The starting design is a 121-residue nanobody that sits against a mostly helical face of its target, a RelE/ParE family toxin from a Planctomycetia type II toxin-antitoxin system. All complexes here are modelled, and the binding outcomes are predictions drawn from them, not measurements.

Target: MFEYEWLEPILDKLTRIYVSLDVPSRDRMAGAVEGFNARLASEPLDVGESRVGGYRVAFVSVLMITFHVNLTTRRVRVTDVIRFGR

Starting design: QVQLQESGGGLVQPGGSLRLSCAASGRTSNPKGDSWFRQAPGKEREFVATAFRSDGGTFYADSVQGRFTVSRDNAKNTVYLQMNSLKPEDTAVYYCAILEIRGPPRFYFYWGQGTQVTVSS

The two are predicted to dock like this:
């Protein structure tokens, strides 16, 4: 199992995206994020596509999420989120 | 837990103004925003406005942009909705809510009981 965290400024960004969605879309996005977190905890290297320096990018609902996987410490840090889709 | 009490609703003519208040008491752990929603009879609850806790920014539904202003008084733990240029379609029960994040990010809403706003000639 990996430990994961969302950095506080990234939670602020996620909140702004969440509020910008209509109510049904908020629920769908929140559910997709919960599923994404579970995948980060179990098999983070199967999530998204690799980038330089241990970073990965995944598309989750309307979000593009950037995260870092440290295999030595078995820790995952979500370092950015932006609204990708509608 | 946290309790929210709205006030300031009532009957107003089209073009008029109302100011809603939402006093919060009790405890929250990681509040991210203070929101207003509304629900007209037979319709789904819809978003109106949010004041974000992080920097005091605001976000409005298109239908109220430019007419409504959300604000927060931190000392009184109270959020306000100033509603100007009211239209009949603004008629609804207005709810305040606190948006909180807990644990792995999971969003929680704490809801008030609602206050009726009726815009009628």
């Amino acid at each position: 199992m990996f430990e994961y965290e969302w950095l506080e400024p990234i939670l602020d960004k996620l909140t702004r995206i969440y509020v910008s969605l209509d109510v049904p879309s908020r629920d769908r996005m929140a559910g997709a994020v919960e599923g994404f977190n579970a995948r980060l905890a179990s098999e983070p290297l199967d999530v998204g596509e690799s980038r330089v320096g241990g970073y990965r990018v995944a598309f989750v609902s309307v979000l593009m999420i950037t995260f870092h996987v440290n295999l030595t410490t078995r820790r995952v840090r979500v370092t950015d989120v932006i609204r990708f889709g509608r | 837990q946290v309790q929210l009490q709205e006030s300031g609703g009532g009957l107003v003519q089209p073009g008029g103004s109302l100011r809603l208040s939402c006093a919060a008491s009790g405890r929250t752990s990681n509040p991210k925003g203070d929101s207003w929603f509304r629900q007209a009879p037979g319709k789904e609850r819809e978003f109106v406005a949010t004041a974000f806790r992080s920097d005091g920014g605001t976000f409005y539904a298109d239908s109220v942009q430019g007419r409504f202003t959300v604000s927060r008084d931190n000392a009184k733990n109270t959020v306000y909705l100033q509603m100007n240029s009211l239209k009949p379609e603004d008629t609804a029960v207005y709810y305040c809510a606190i948006l909180e994040i807990r644990g792995p990010p999971r969003f929680y809403f704490y809801w008030g009981q609602g206050t009726q706003v009726t815009v009628s000639s």

Numbering is sequential along each chain, not by an antibody scheme. In CDR1, K32 forms salt bridges with target E8 and D12. In CDR2, F52 covers target T15, R16 and V19, and D55 pairs with R16. CDR3 sets P105 against target W6, L11 and L14, pairs R106 with target E34, and gathers L99, F107 and F109 around target Y18.

## Round 1: D55N, P105G, R106W

These edits are flagged for a large loss of predicted affinity against the start. The salt bridges to target R16 and E34 both go, although W106 still touches E34. Glycine lacks the ring that P105 lays against target W6, L11 and L14. Any of these losses could contribute.

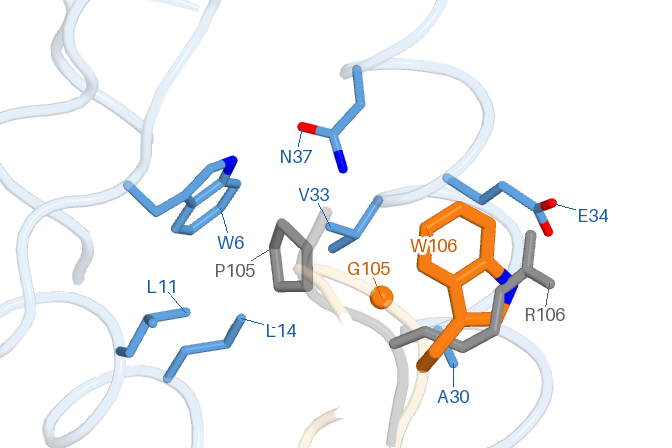
P105G and R106W near target W6, L11, L14 and E34, with old side chains gray, new ones orange and target residues blue. Here and below, any dashes link polar atoms that lie close in one sampled model; some don't hold up in repeat predictions, and the text doesn't count them.

## Round 2: G33A, G57S, G103I

The predicted binding call is a gain, and this design becomes the current lead. S57 adds a hydroxyl that hydrogen-bonds to target R16, while A33 and I103 make no steady contact. Binder F107 trades target T15 for M29. The new bond is a plausible cause, though replacing three glycines may also stiffen the loops.

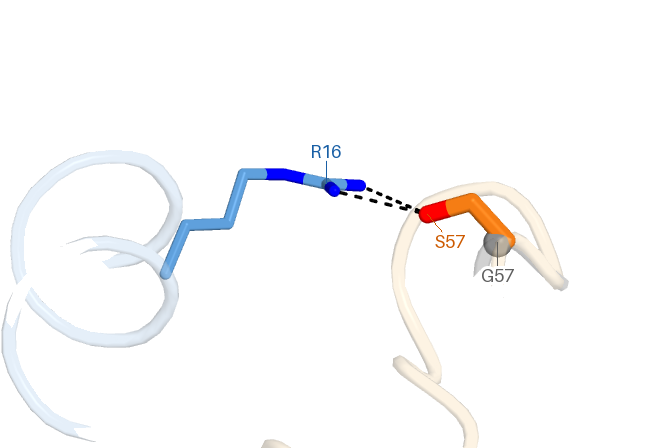
G57S beside target R16.

## Round 3: A33G, L99F, F109W

Computed binding is much weaker than for the current lead. F99 meets target T15 instead of Y18, W109 stays on Y18, and binder position 33 has no steady contact either way. Two larger rings may crowd this area, but the contacts do not explain so large a drop.

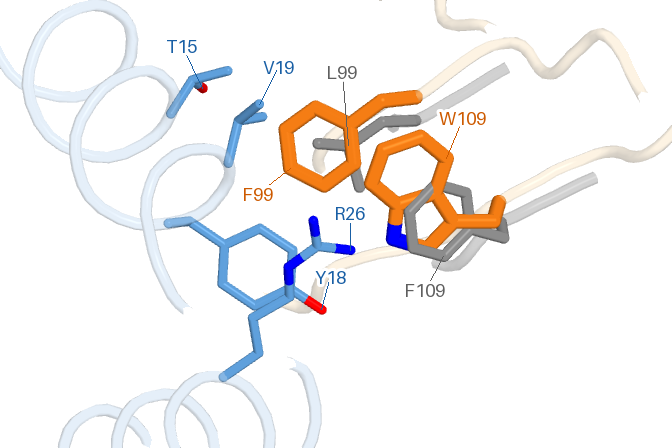
L99F and F109W with target T15, Y18, V19 and R26.

## Round 4: N30L, K32P, L99R

This set is predicted to fall far short of the current lead. The variant cannot be placed reliably, so its contacts are unknown. N30 only grazes the target in the lead, but proline removes the charge K32 offers target E8 and D12, and arginine replaces a hydrophobic partner of target Y18.

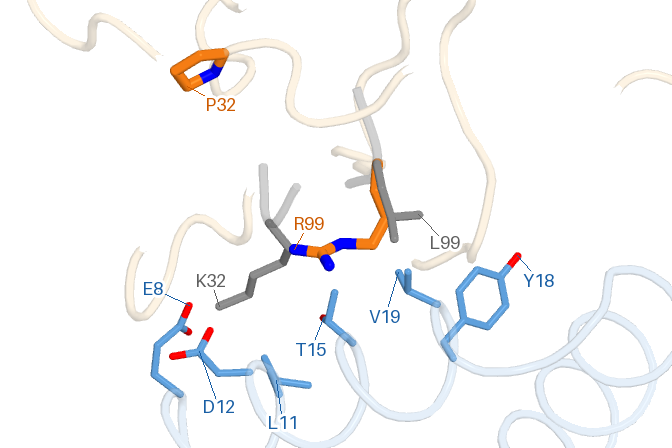
L99R and K32P, laid onto the earlier pose, near target E8, D12 and Y18.

## Round 5: T28S, P31S, F109D

Compared with the current lead, the modelled outcome is a gain, and all three edits carry forward. D109 keeps contact with target Y18, adds a hydrogen bond to it and forms a salt bridge with target R26. A carboxylate suits these polar groups and probably helps, though it is not tested apart from the two serines, which make no steady contact. Elsewhere, binder S54 gains a hydrogen bond to target D12 as K32 loses its salt bridge there.

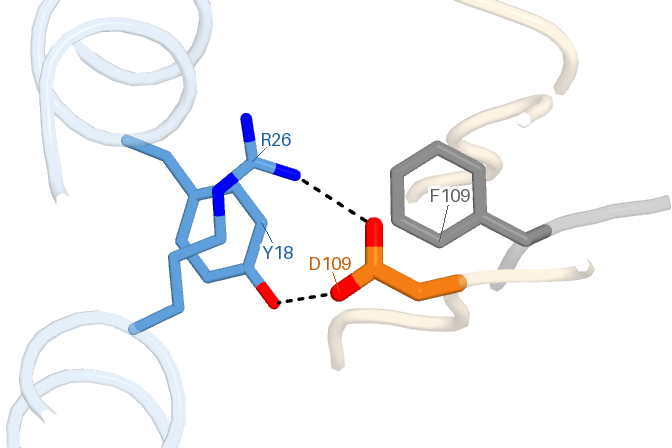
F109D with target Y18 and R26.

## Round 6: K32R, L99K, F107Y

The model says these edits greatly weaken the interface. R32 bridges to target E8 and D12, but K99 brings a positive charge near target R26, and binder D109 loses its hydrogen bond to Y18. Y107 hydrogen-bonds to target T15 while leaving M29, A30 and V33. Repulsion and lost hydrophobic contact may outweigh the new bonds.

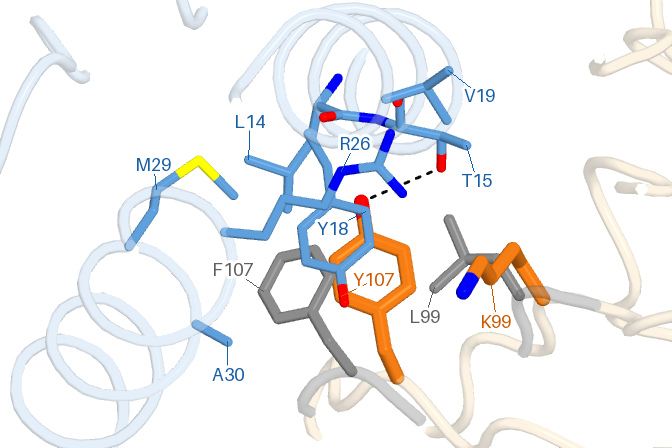
F107Y and L99K among target T15, Y18, R26 and M29.

## Round 7: I103V, R106N, F107Q

The flag here is a large predicted affinity loss. The shorter V103 no longer reaches target L11, which I103 contacts in the current lead. Neutral N106 gives up the salt bridge to target E34. Q107 loses target M29 and V33, and its amide seems poorly suited to that nonpolar patch.

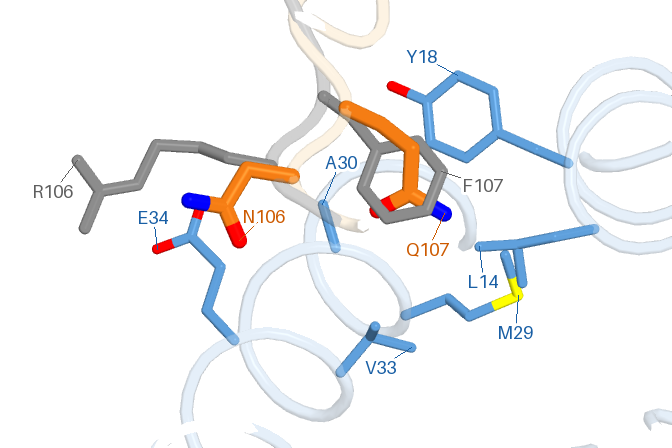
F107Q and R106N with target Y18, M29, V33 and E34.

## Round 8: F52V, I103L, F107W

The computed binding call is a large loss. V52 only brushes target R16 and V19, where phenylalanine covers both along with T15. L103 keeps target L11, while W107 loses target M29. All three positions remain hydrophobic, which suggests that size and shape matter too.

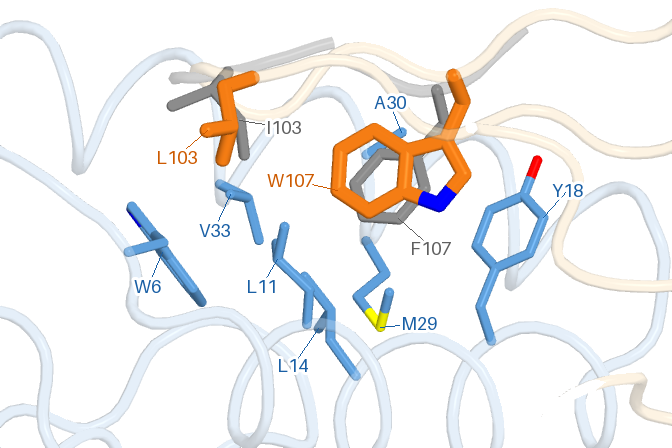
F107W and I103L near target L11, L14, Y18 and M29.

## Round 9: S57R, P104G, F107Y

Binding is computed to be far weaker. R57 replaces a hydrogen bond to target R16 with a like charge beside it. G104 makes backbone hydrogen bonds to target Y4 and N37 in place of proline's ring contacts. Y107 again takes up target T15 at the expense of M29, A30 and V33.

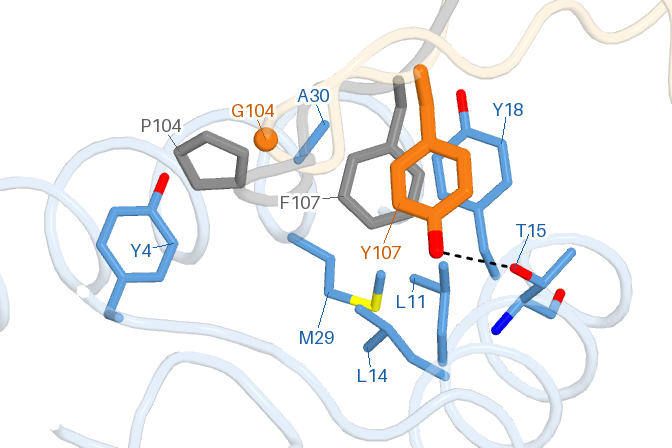
F107Y and P104G with target Y4, T15, Y18 and M29.

## Round 10: S57K, P105T, F107V

In the prediction, this set badly underperforms the current lead. K57 loses the hydrogen bond to target R16. T105 keeps target W6 and a bond to N37, but swaps L14 for L11. V107 retains only target Y18, probably because it is too short to span the patch that phenylalanine fills.

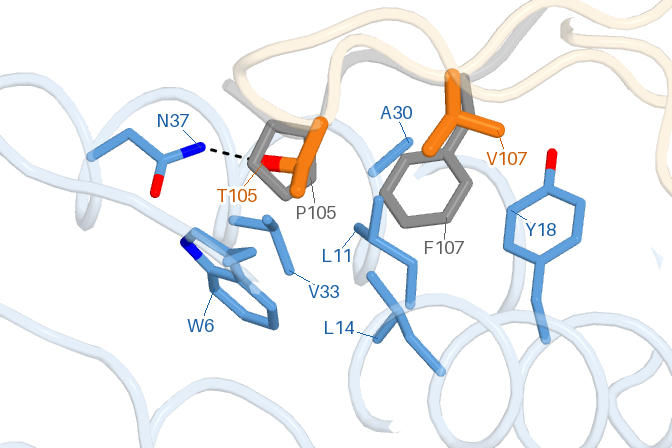
P105T and F107V near target W6, L14, Y18 and N37.

## Round 11: K32Q, S57Y, I103M

The expected outcome against the current lead is a large loss. Y57 rests against target R16 without serine's hydrogen bond. Q32 is marginal like the lysine it replaces, and M103 keeps target L11. Binder P104 and P105 also lose their hold on target N37, so the cost may be spread over two loops.

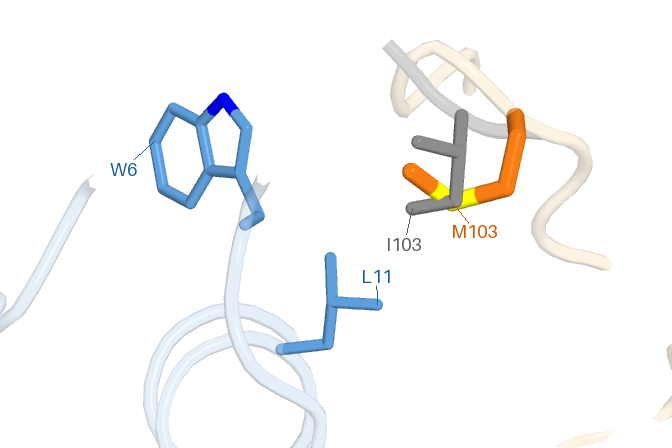
I103M beside target W6 and L11.

## Round 12: D55S, P105L, F107W

The model gives these edits a much weaker interface. S55 trades the salt bridge with target R16 for a hydrogen bond to D12. L105 loses target L14 and the backbone bond to N37, and W107 again misses target M29. Binder T50 and F52 also come away from target V19, suggesting a wider disturbance.

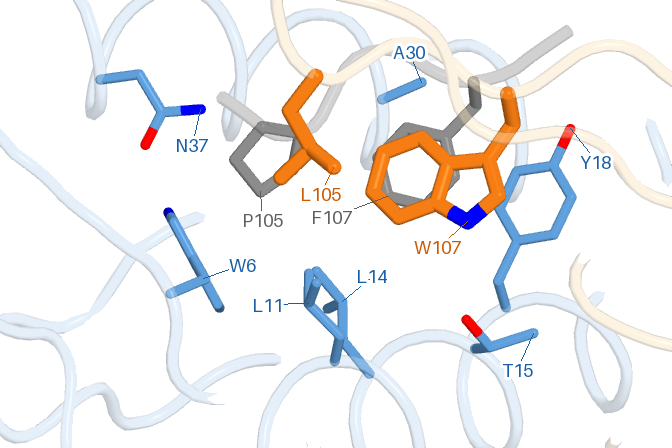
F107W and P105L among target W6, L11, L14, Y18 and N37.

## Round 13: L99P, P105I, R106L

This trio is flagged for a steep fall in predicted affinity. No dependable placement emerges, so new contacts cannot be read. Leucine cannot keep R106's salt bridge to target E34, and adding one proline while removing another may reshape CDR3 where it meets target Y18, W6 and L14.

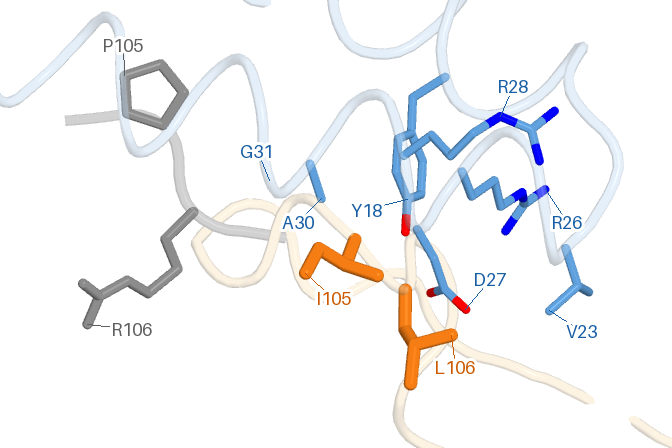
P105I and R106L, laid onto the earlier pose, with target Y18, R26 and A30.

## Round 14: S54N, L99K, I101V

The binding call is a large predicted loss, and the variant's position on the target is uncertain. In the current lead, S54 bonds to target D12, L99 touches Y18 and I101 touches T15. Lysine may again be repelled by target R26, though no reliable contacts confirm it.

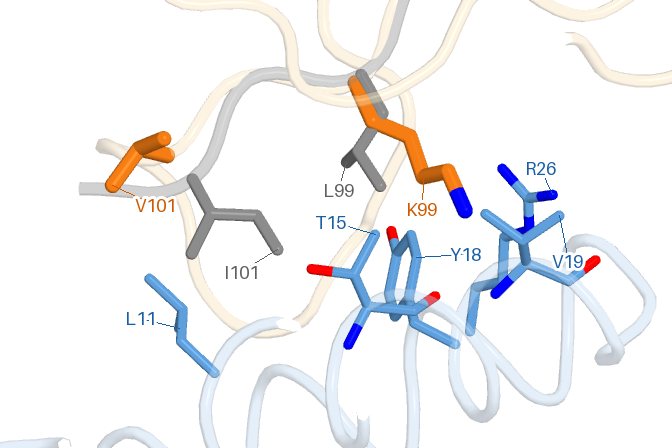
L99K and I101V, laid onto the earlier pose, near target T15, Y18 and R26.

## Round 15: K32F, I103G, D109F

Computed binding drops sharply, with no trustworthy bound arrangement. K32 has only glancing contacts to lose, whereas the other two edits undo changes carried forward earlier. Glycine removes the side chain that meets target L11, and phenylalanine cannot make D109's polar bonds to target Y18 and R26.

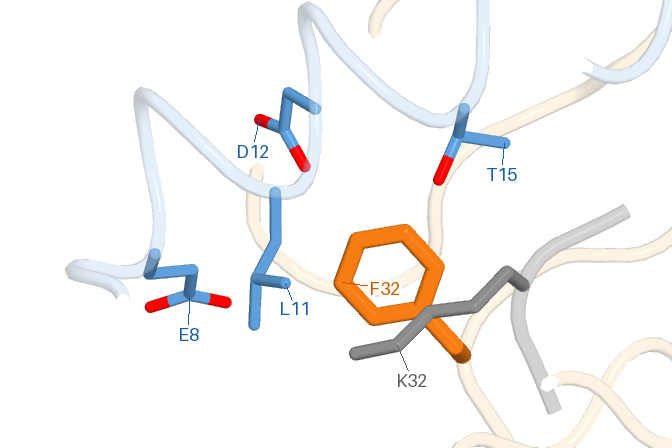
K32F with target E8, L11, D12 and T15.

## Round 16: A33V, P104S, R106K

This set is predicted to trail the current lead by a wide margin. The binder shifts, and its V33 meets target T15. S104 loses target Y4 and N37, and binder L99 leaves target Y18. K106 keeps the positive charge but not the salt bridge to target E34, so charge alone does not secure that pairing here.

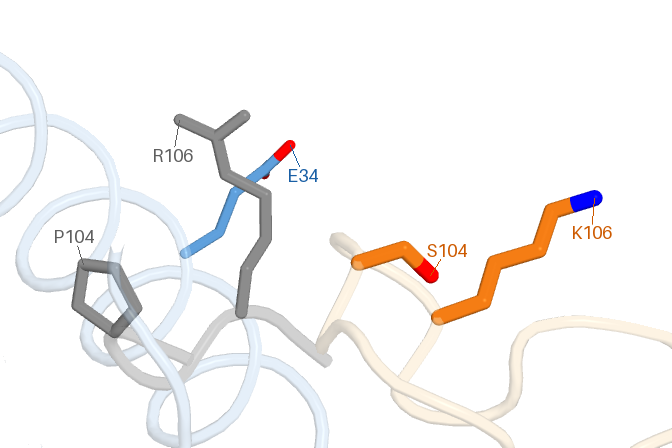
P104S and R106K near target E34, with the old binder laid onto the new pose.

## The resulting design

The best design is the one from round 5, predicted to bind far better than the start. It carries T28S, P31S, G33A, G57S, G103I and F109D, and its interface is modelled with confidence.

Final design: QVQLQESGGGLVQPGGSLRLSCAASGRSSNSKADSWFRQAPGKEREFVATAFRSDGSTFYADSVQGRFTVSRDNAKNTVYLQMNSLKPEDTAVYYCAILEIRIPPRFYDYWGQGTQVTVSS

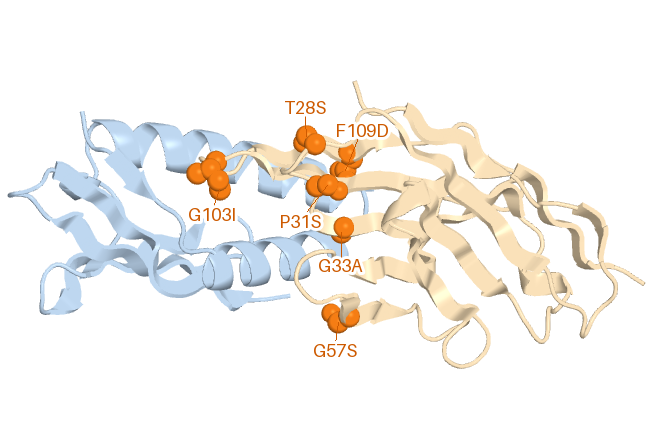
The whole final complex, with the target pale blue, the binder pale orange and side chains that differ from the start as orange spheres.

## What the target wants

Every round combines edits, so preferences at single positions are inferences. The predictions favor a hydrophobic CDR3 with a close fit: F107 among target L14, Y18, M29, A30 and V33, P105 against W6 and L14, P104 against Y4 and N37, and aliphatic L99 and I103 against Y18 and L11. In CDR2, they favor the broad ring of F52 over target T15, R16 and V19.

Around that core, they favor complementary polar groups: acidic D55 and small S57 for target R16, S54 for target D12, R106 for target E34, and D109 for target Y18 and R26. They disfavor designs that put positive charge at binder positions 57 or 99, replace either CDR3 proline, or exchange F107 for a smaller, larger or more polar side chain.